A nanobody against a YkgJ family cysteine cluster protein

An arginine on a helix of the target, a YkgJ family cysteine cluster protein from Thermoprotei, offered a binder a charged tip, a long stem and an accessible backbone. Near it lay more arginines and a patch of leucines, valines and tyrosines.

Target sequence: MVLTLEDIERITAAGYRLEEFAEYRDGFVRLRNVDGHCVFLDPATGRCRIYPVRPLGCRLYPLVYDPVRDEVLVDDLCPRADEVRRAVGDPNRYRYVMRRLLRSALRTAQVYGEALRNTYPSPKE

Starting nanobody: QVQLVESGGGLVQPRGSLRLSCAASGFTDDIEFLSWYRQAPGKEREMVSTIVVGEDDPNYSDSVKGRFTISRDNAKNTVYLHMNSLKPEDTAVYYCNAFLGFEFPWGQGTQVTVSS

Every structure and binding outcome here was computed, and none was measured. Numbering runs sequentially along each chain, without an antibody scheme. Each step changed the nanobody, working from the current lead, the best design up to that point.

Step 1. Against the target, the G101F and F104W variant was predicted to perform far worse than the current lead. Both sites lay in the binder's CDR3, where G101 had grazed target Y61, P62 and V84, and F104 had rested against V84, A87, V88 and Y94. The variant had no reliable pose. Either larger ring may have crowded this surface.

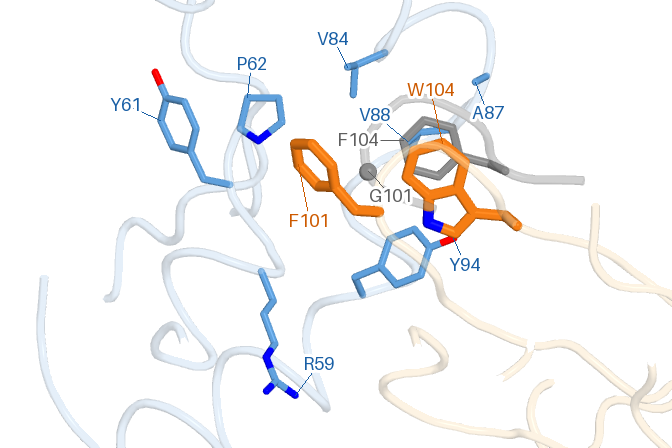
G101F and F104W near target P62, V84, V88 and Y94, with old side chains gray, new ones orange and target residues blue. These views use one predicted model apiece and draw its polar contacts as dashes; only those that persist from model to model count as bonds in the text.

Step 2. Of the current lead and the E32G, G101D and F104Y variant, the better predicted binder was the lead. E32, in CDR1, had formed salt bridges with target R54 and R59. Glycine removed that charge, while the other changes brought polar groups toward a greasy patch. With no trustworthy pose, the cause stayed open.

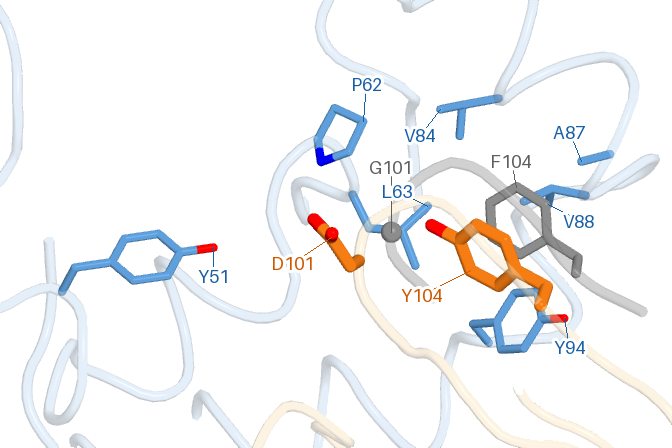
F104Y and G101D near target P62, L63, V84 and Y94.

Step 3. Under V53W, in CDR2, the interface was predicted to become stronger. Valine and tryptophan made the same backbone hydrogen bond to target R59, so the contacts did not explain the gain. The variant became the current lead.

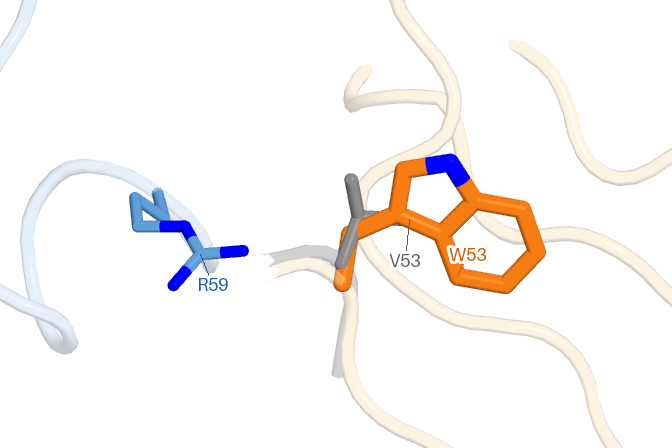
V53W beside target R59.

Step 4. The W53F and N97W variant fared far worse than the current lead in the prediction. It could not be placed reliably. N97, in CDR3, had hydrogen-bonded to target Y94, and a bulky indole may not have fitted there, although W53F could also have contributed.

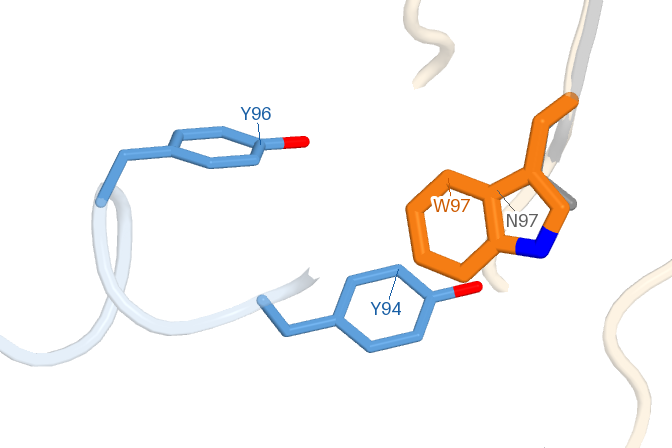
N97W, laid onto the earlier design's pose, with target Y94 and Y96.

Step 5. Between the current lead and the N59K and G101S variant, the prediction favored the lead by a wide margin. The binder's N59, in CDR2, had hydrogen-bonded to target R100, and G101 had skimmed Y61 and P62. No dependable pose emerged. Lysine facing arginine plausibly caused repulsion, but the serine's effect could not be separated.

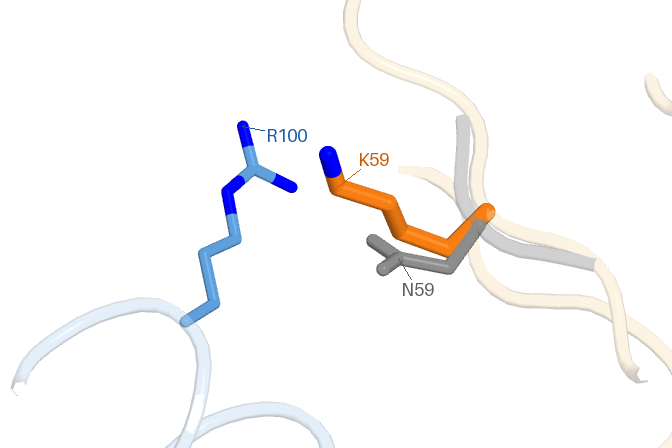
N59K, laid onto the earlier design's pose, with target R100.

Step 6. With E32S and S35V, both in CDR1, the modelled interface weakened. S32 still lay against target R59 and hydrogen-bonded to its backbone, but the salt bridges to R54 and R59 vanished. Position 35 had no steady contact before or after. Binder I31 gained a bond to R59, while F99 left target Y94. The missing charge seemed the likeliest cost.

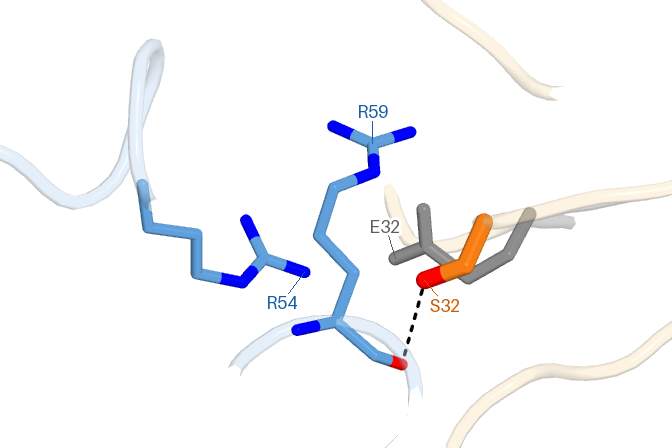
E32S with target R54 and R59.

Step 7. The E55I and F102G variant was expected to bind less well than the current lead. In CDR2, I55 traded a salt bridge with target R100 for packing on L56 and R100. Removing the CDR3 ring at 102 gave up nearly all contact with target P62, R80 and V84. The pose shifted, and binder E32 and W53 lost their backbone bonds to R59.

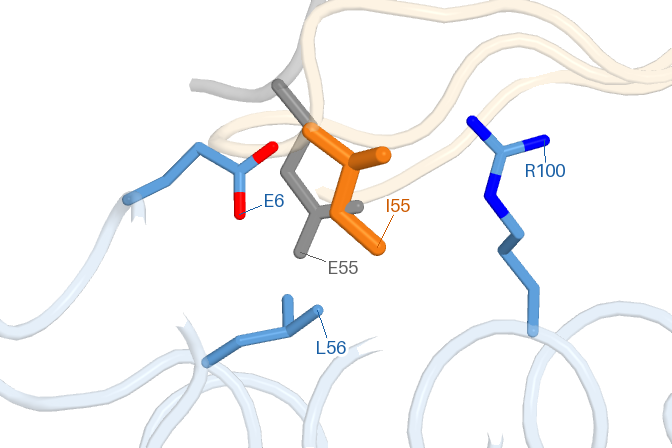
E55I near target E6, L56 and R100, with the old binder laid onto the new pose.

Step 8. Of the current lead and the E32H, W53F and F102L variant, the lead was by far the better predicted binder. Histidine removed the acid facing target R54 and R59, and leucine replaced the flat ring covering P62, R80 and V84. No credible pose remained to show which change mattered.

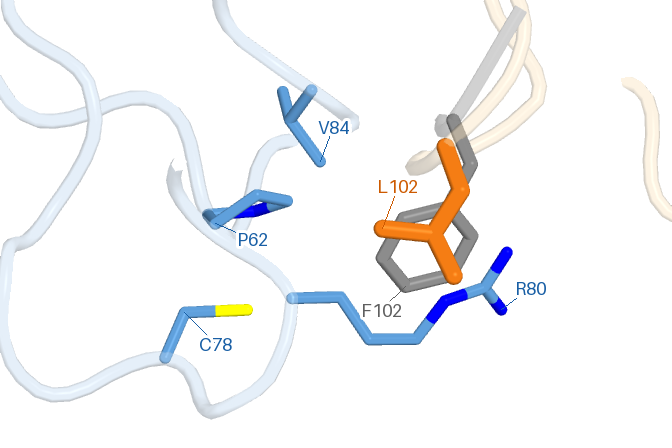
F102L with target P62, C78, R80 and V84.

Step 9. Under F99S, the computed interface became far weaker. This CDR3 phenylalanine had nestled against target L60, L63 and Y94, and without it the binder found no reliable pose. A small polar serine probably left that hydrophobic patch unfilled.

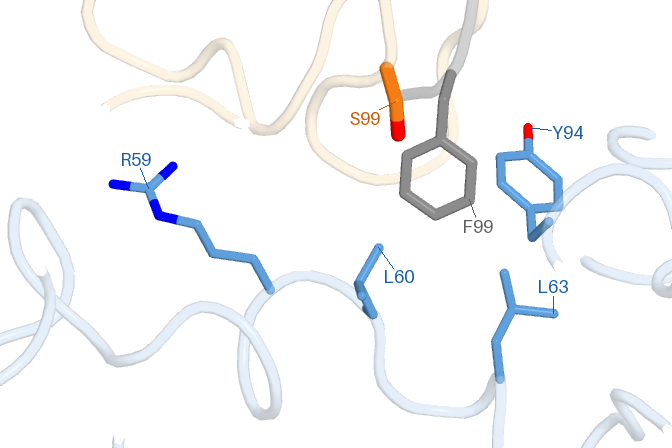
F99S with target R59, L60, L63 and Y94.

Step 10. Against the target, the V52Y and G101P variant was predicted to outperform the current lead. In CDR2, V52 had only brushed target R59 and R100, whereas Y52 packed on V97 and R100. An aromatic face suits an arginine's flat tip and long stem. P101 only grazed target Y51 and R54, but may have stiffened CDR3. Both changes were carried forward, with the credit undivided.

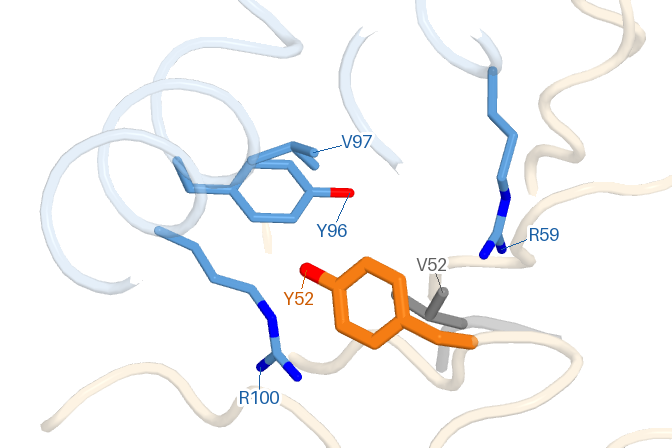
V52Y with target R59, Y96, V97 and R100.

Step 11. Between the current lead and the E55V and F102G variant, the model strongly preferred the lead. E55 had formed salt bridges with target R10 and R100, and F102 had covered P62, R80 and V84. The variant had no convincing pose. As in step 7, acid and ring went together, so neither loss could be blamed alone.

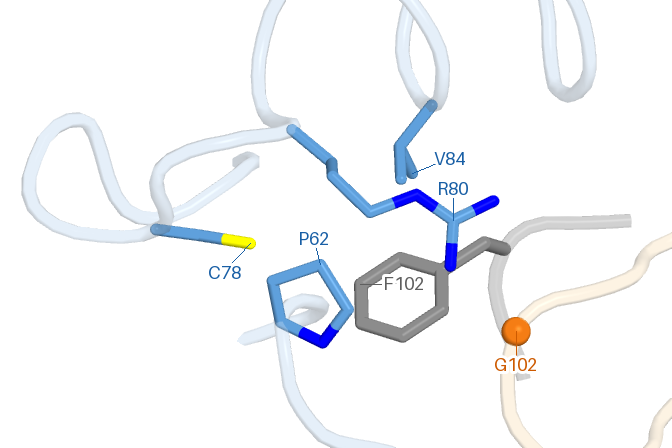
F102G with target P62, C78, R80 and V84.

Step 12. With S35T and W53V, the predicted interface grew stronger. S35 had by then acquired a hydrogen bond to target Y96, which threonine kept while adding packing, probably through its methyl group. The restored V53 made no steady contact. Binder F33 moved from target Y94 to R100, F99 reached V97, and E32 lost its salt bridge with R54. Both changes entered the current lead.

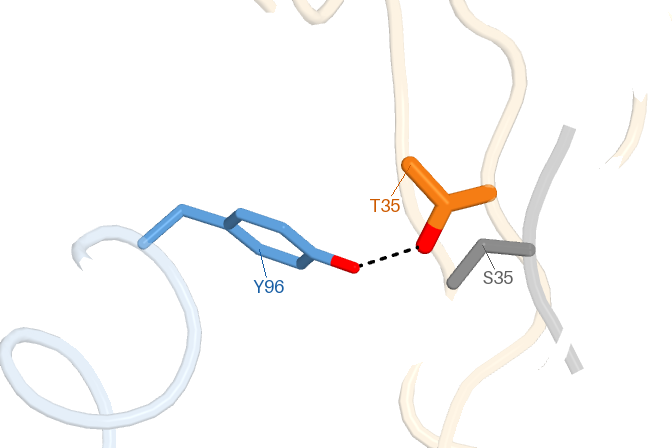
S35T beside target Y96.

Step 13. The F99L variant performed on par with the current lead in the prediction. Leucine kept target L60, Y94 and V97 and gave up L63. Set beside step 9, this suggested that the position needed hydrophobic bulk but no ring. The lead kept F99.

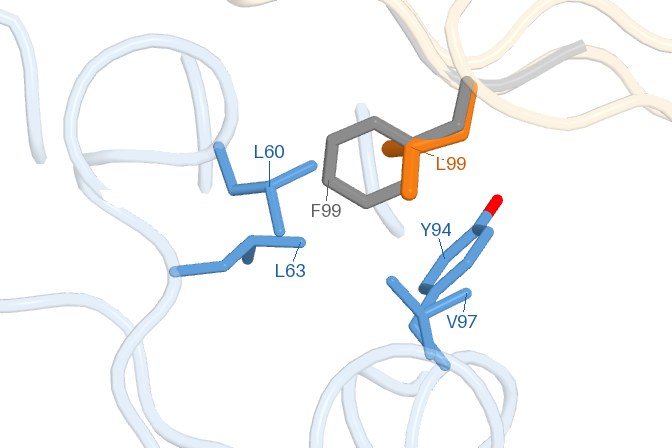
F99L with target L60, L63, Y94 and V97.

Step 14. Of the current lead and the T50W and F104V variant, the far better predicted binder was the lead. T50, in CDR2, had sat against target Y96, and F104 had spanned L63, V84, A87, V88 and Y94. No reliable pose was found. Tryptophan may have been too large for the first site, or valine too short for the second.

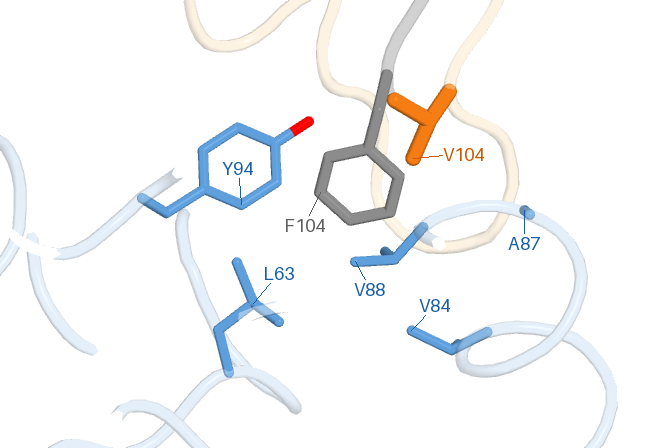
F104V with target L63, V84, A87, V88 and Y94.

Step 15. Under E32D, G54A and F99L, the interface was predicted to strengthen. D32 kept the salt bridge and packing with target R59, and binder D30 gained a salt bridge and a backbone hydrogen bond to it. The shorter acid perhaps made room for its neighbor. A54, in CDR2, lost glycine's faint touch on target E6, and L99 packed as in step 13, where it had been neutral alone. All three were carried forward.

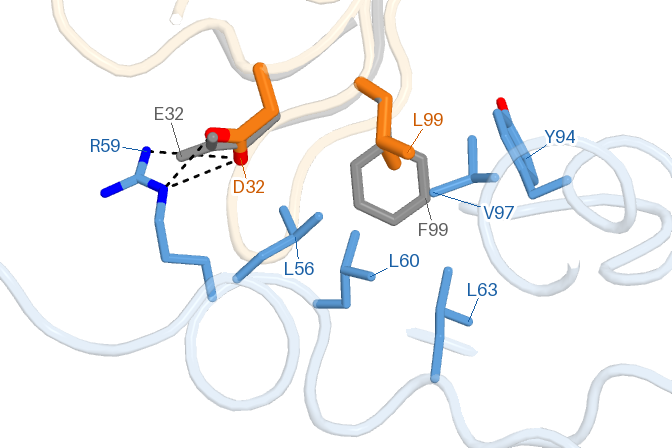
F99L and E32D with target R59, L60, Y94 and V97.

Step 16. The D32Y and T35L variant was computed to bind worse than the current lead. Y32 hydrogen-bonded to target R54 and still lay on R59, but both CDR1 salt bridges to R59 disappeared. L35, lacking a hydroxyl, left target Y96 for Y94, and binder T50 also lost Y96. Added bulk apparently did not replace those polar contacts.

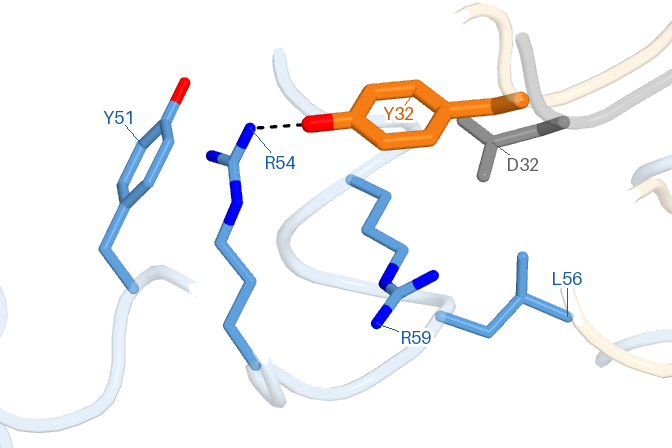
D32Y with target Y51, R54, L56 and R59.

Step 17. Between the current lead and the D32P and Y52E variant, the prediction heavily favored the lead. P32 abandoned target R59 for L56, and E52 exchanged packing on L56 and R100 for a salt bridge with R100. The pose shifted, pulling binder T35 and M47 off target Y96. The new charge pair seemingly could not offset these losses.

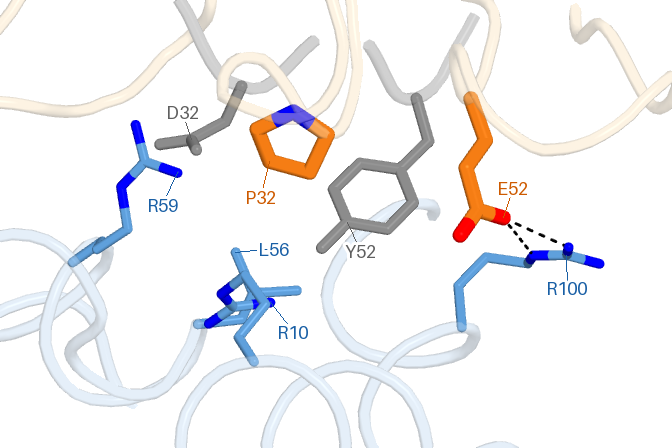
Y52E and D32P with target R10, L56, R59 and R100.

The best design came from step 15. It differed from the start by E32D, S35T, V52Y, G54A, F99L and G101P, and was predicted to bind far better, with a confidently modelled interface.

Final nanobody: QVQLVESGGGLVQPRGSLRLSCAASGFTDDIDFLTWYRQAPGKEREMVSTIYVAEDDPNYSDSVKGRFTISRDNAKNTVYLHMNSLKPEDTAVYYCNALLPFEFPWGQGTQVTVSS

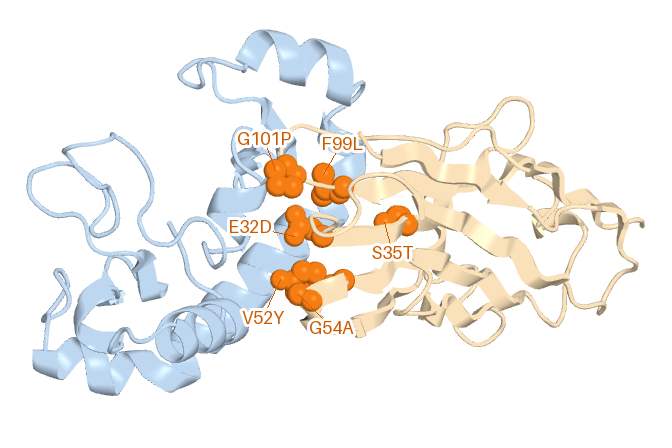
The final complex, with the target pale blue, the binder pale orange and the side chains that differ from the start as orange spheres.

The predictions favored a binder that met target R59 with acids at 30 and 32, and flanked R100 with aromatic F33 and Y52 and acidic D57. Target Y96 suited a small hydroxyl-bearing residue at 35, supported by M47 and T50. Target Y94 took a hydrogen bond from N97, and framework Y37 and W106 rested on R93.

On the hydrophobic patch, the predictions favored leucine or phenylalanine at 99, over target L60, Y94 and V97. The best design also kept phenylalanine at 102, over P62, R80 and V84, and at 104, over L63 and the helix bearing V84 and V88. Proline at 101 lay against R59.

The clearest thing to avoid was a small polar residue at 99. Designs also scored worse when they lost the acid at 32 or 55, replaced F102 or F104, put tryptophan at 50 or 97, or set lysine against target R100, although each of those changes came with others.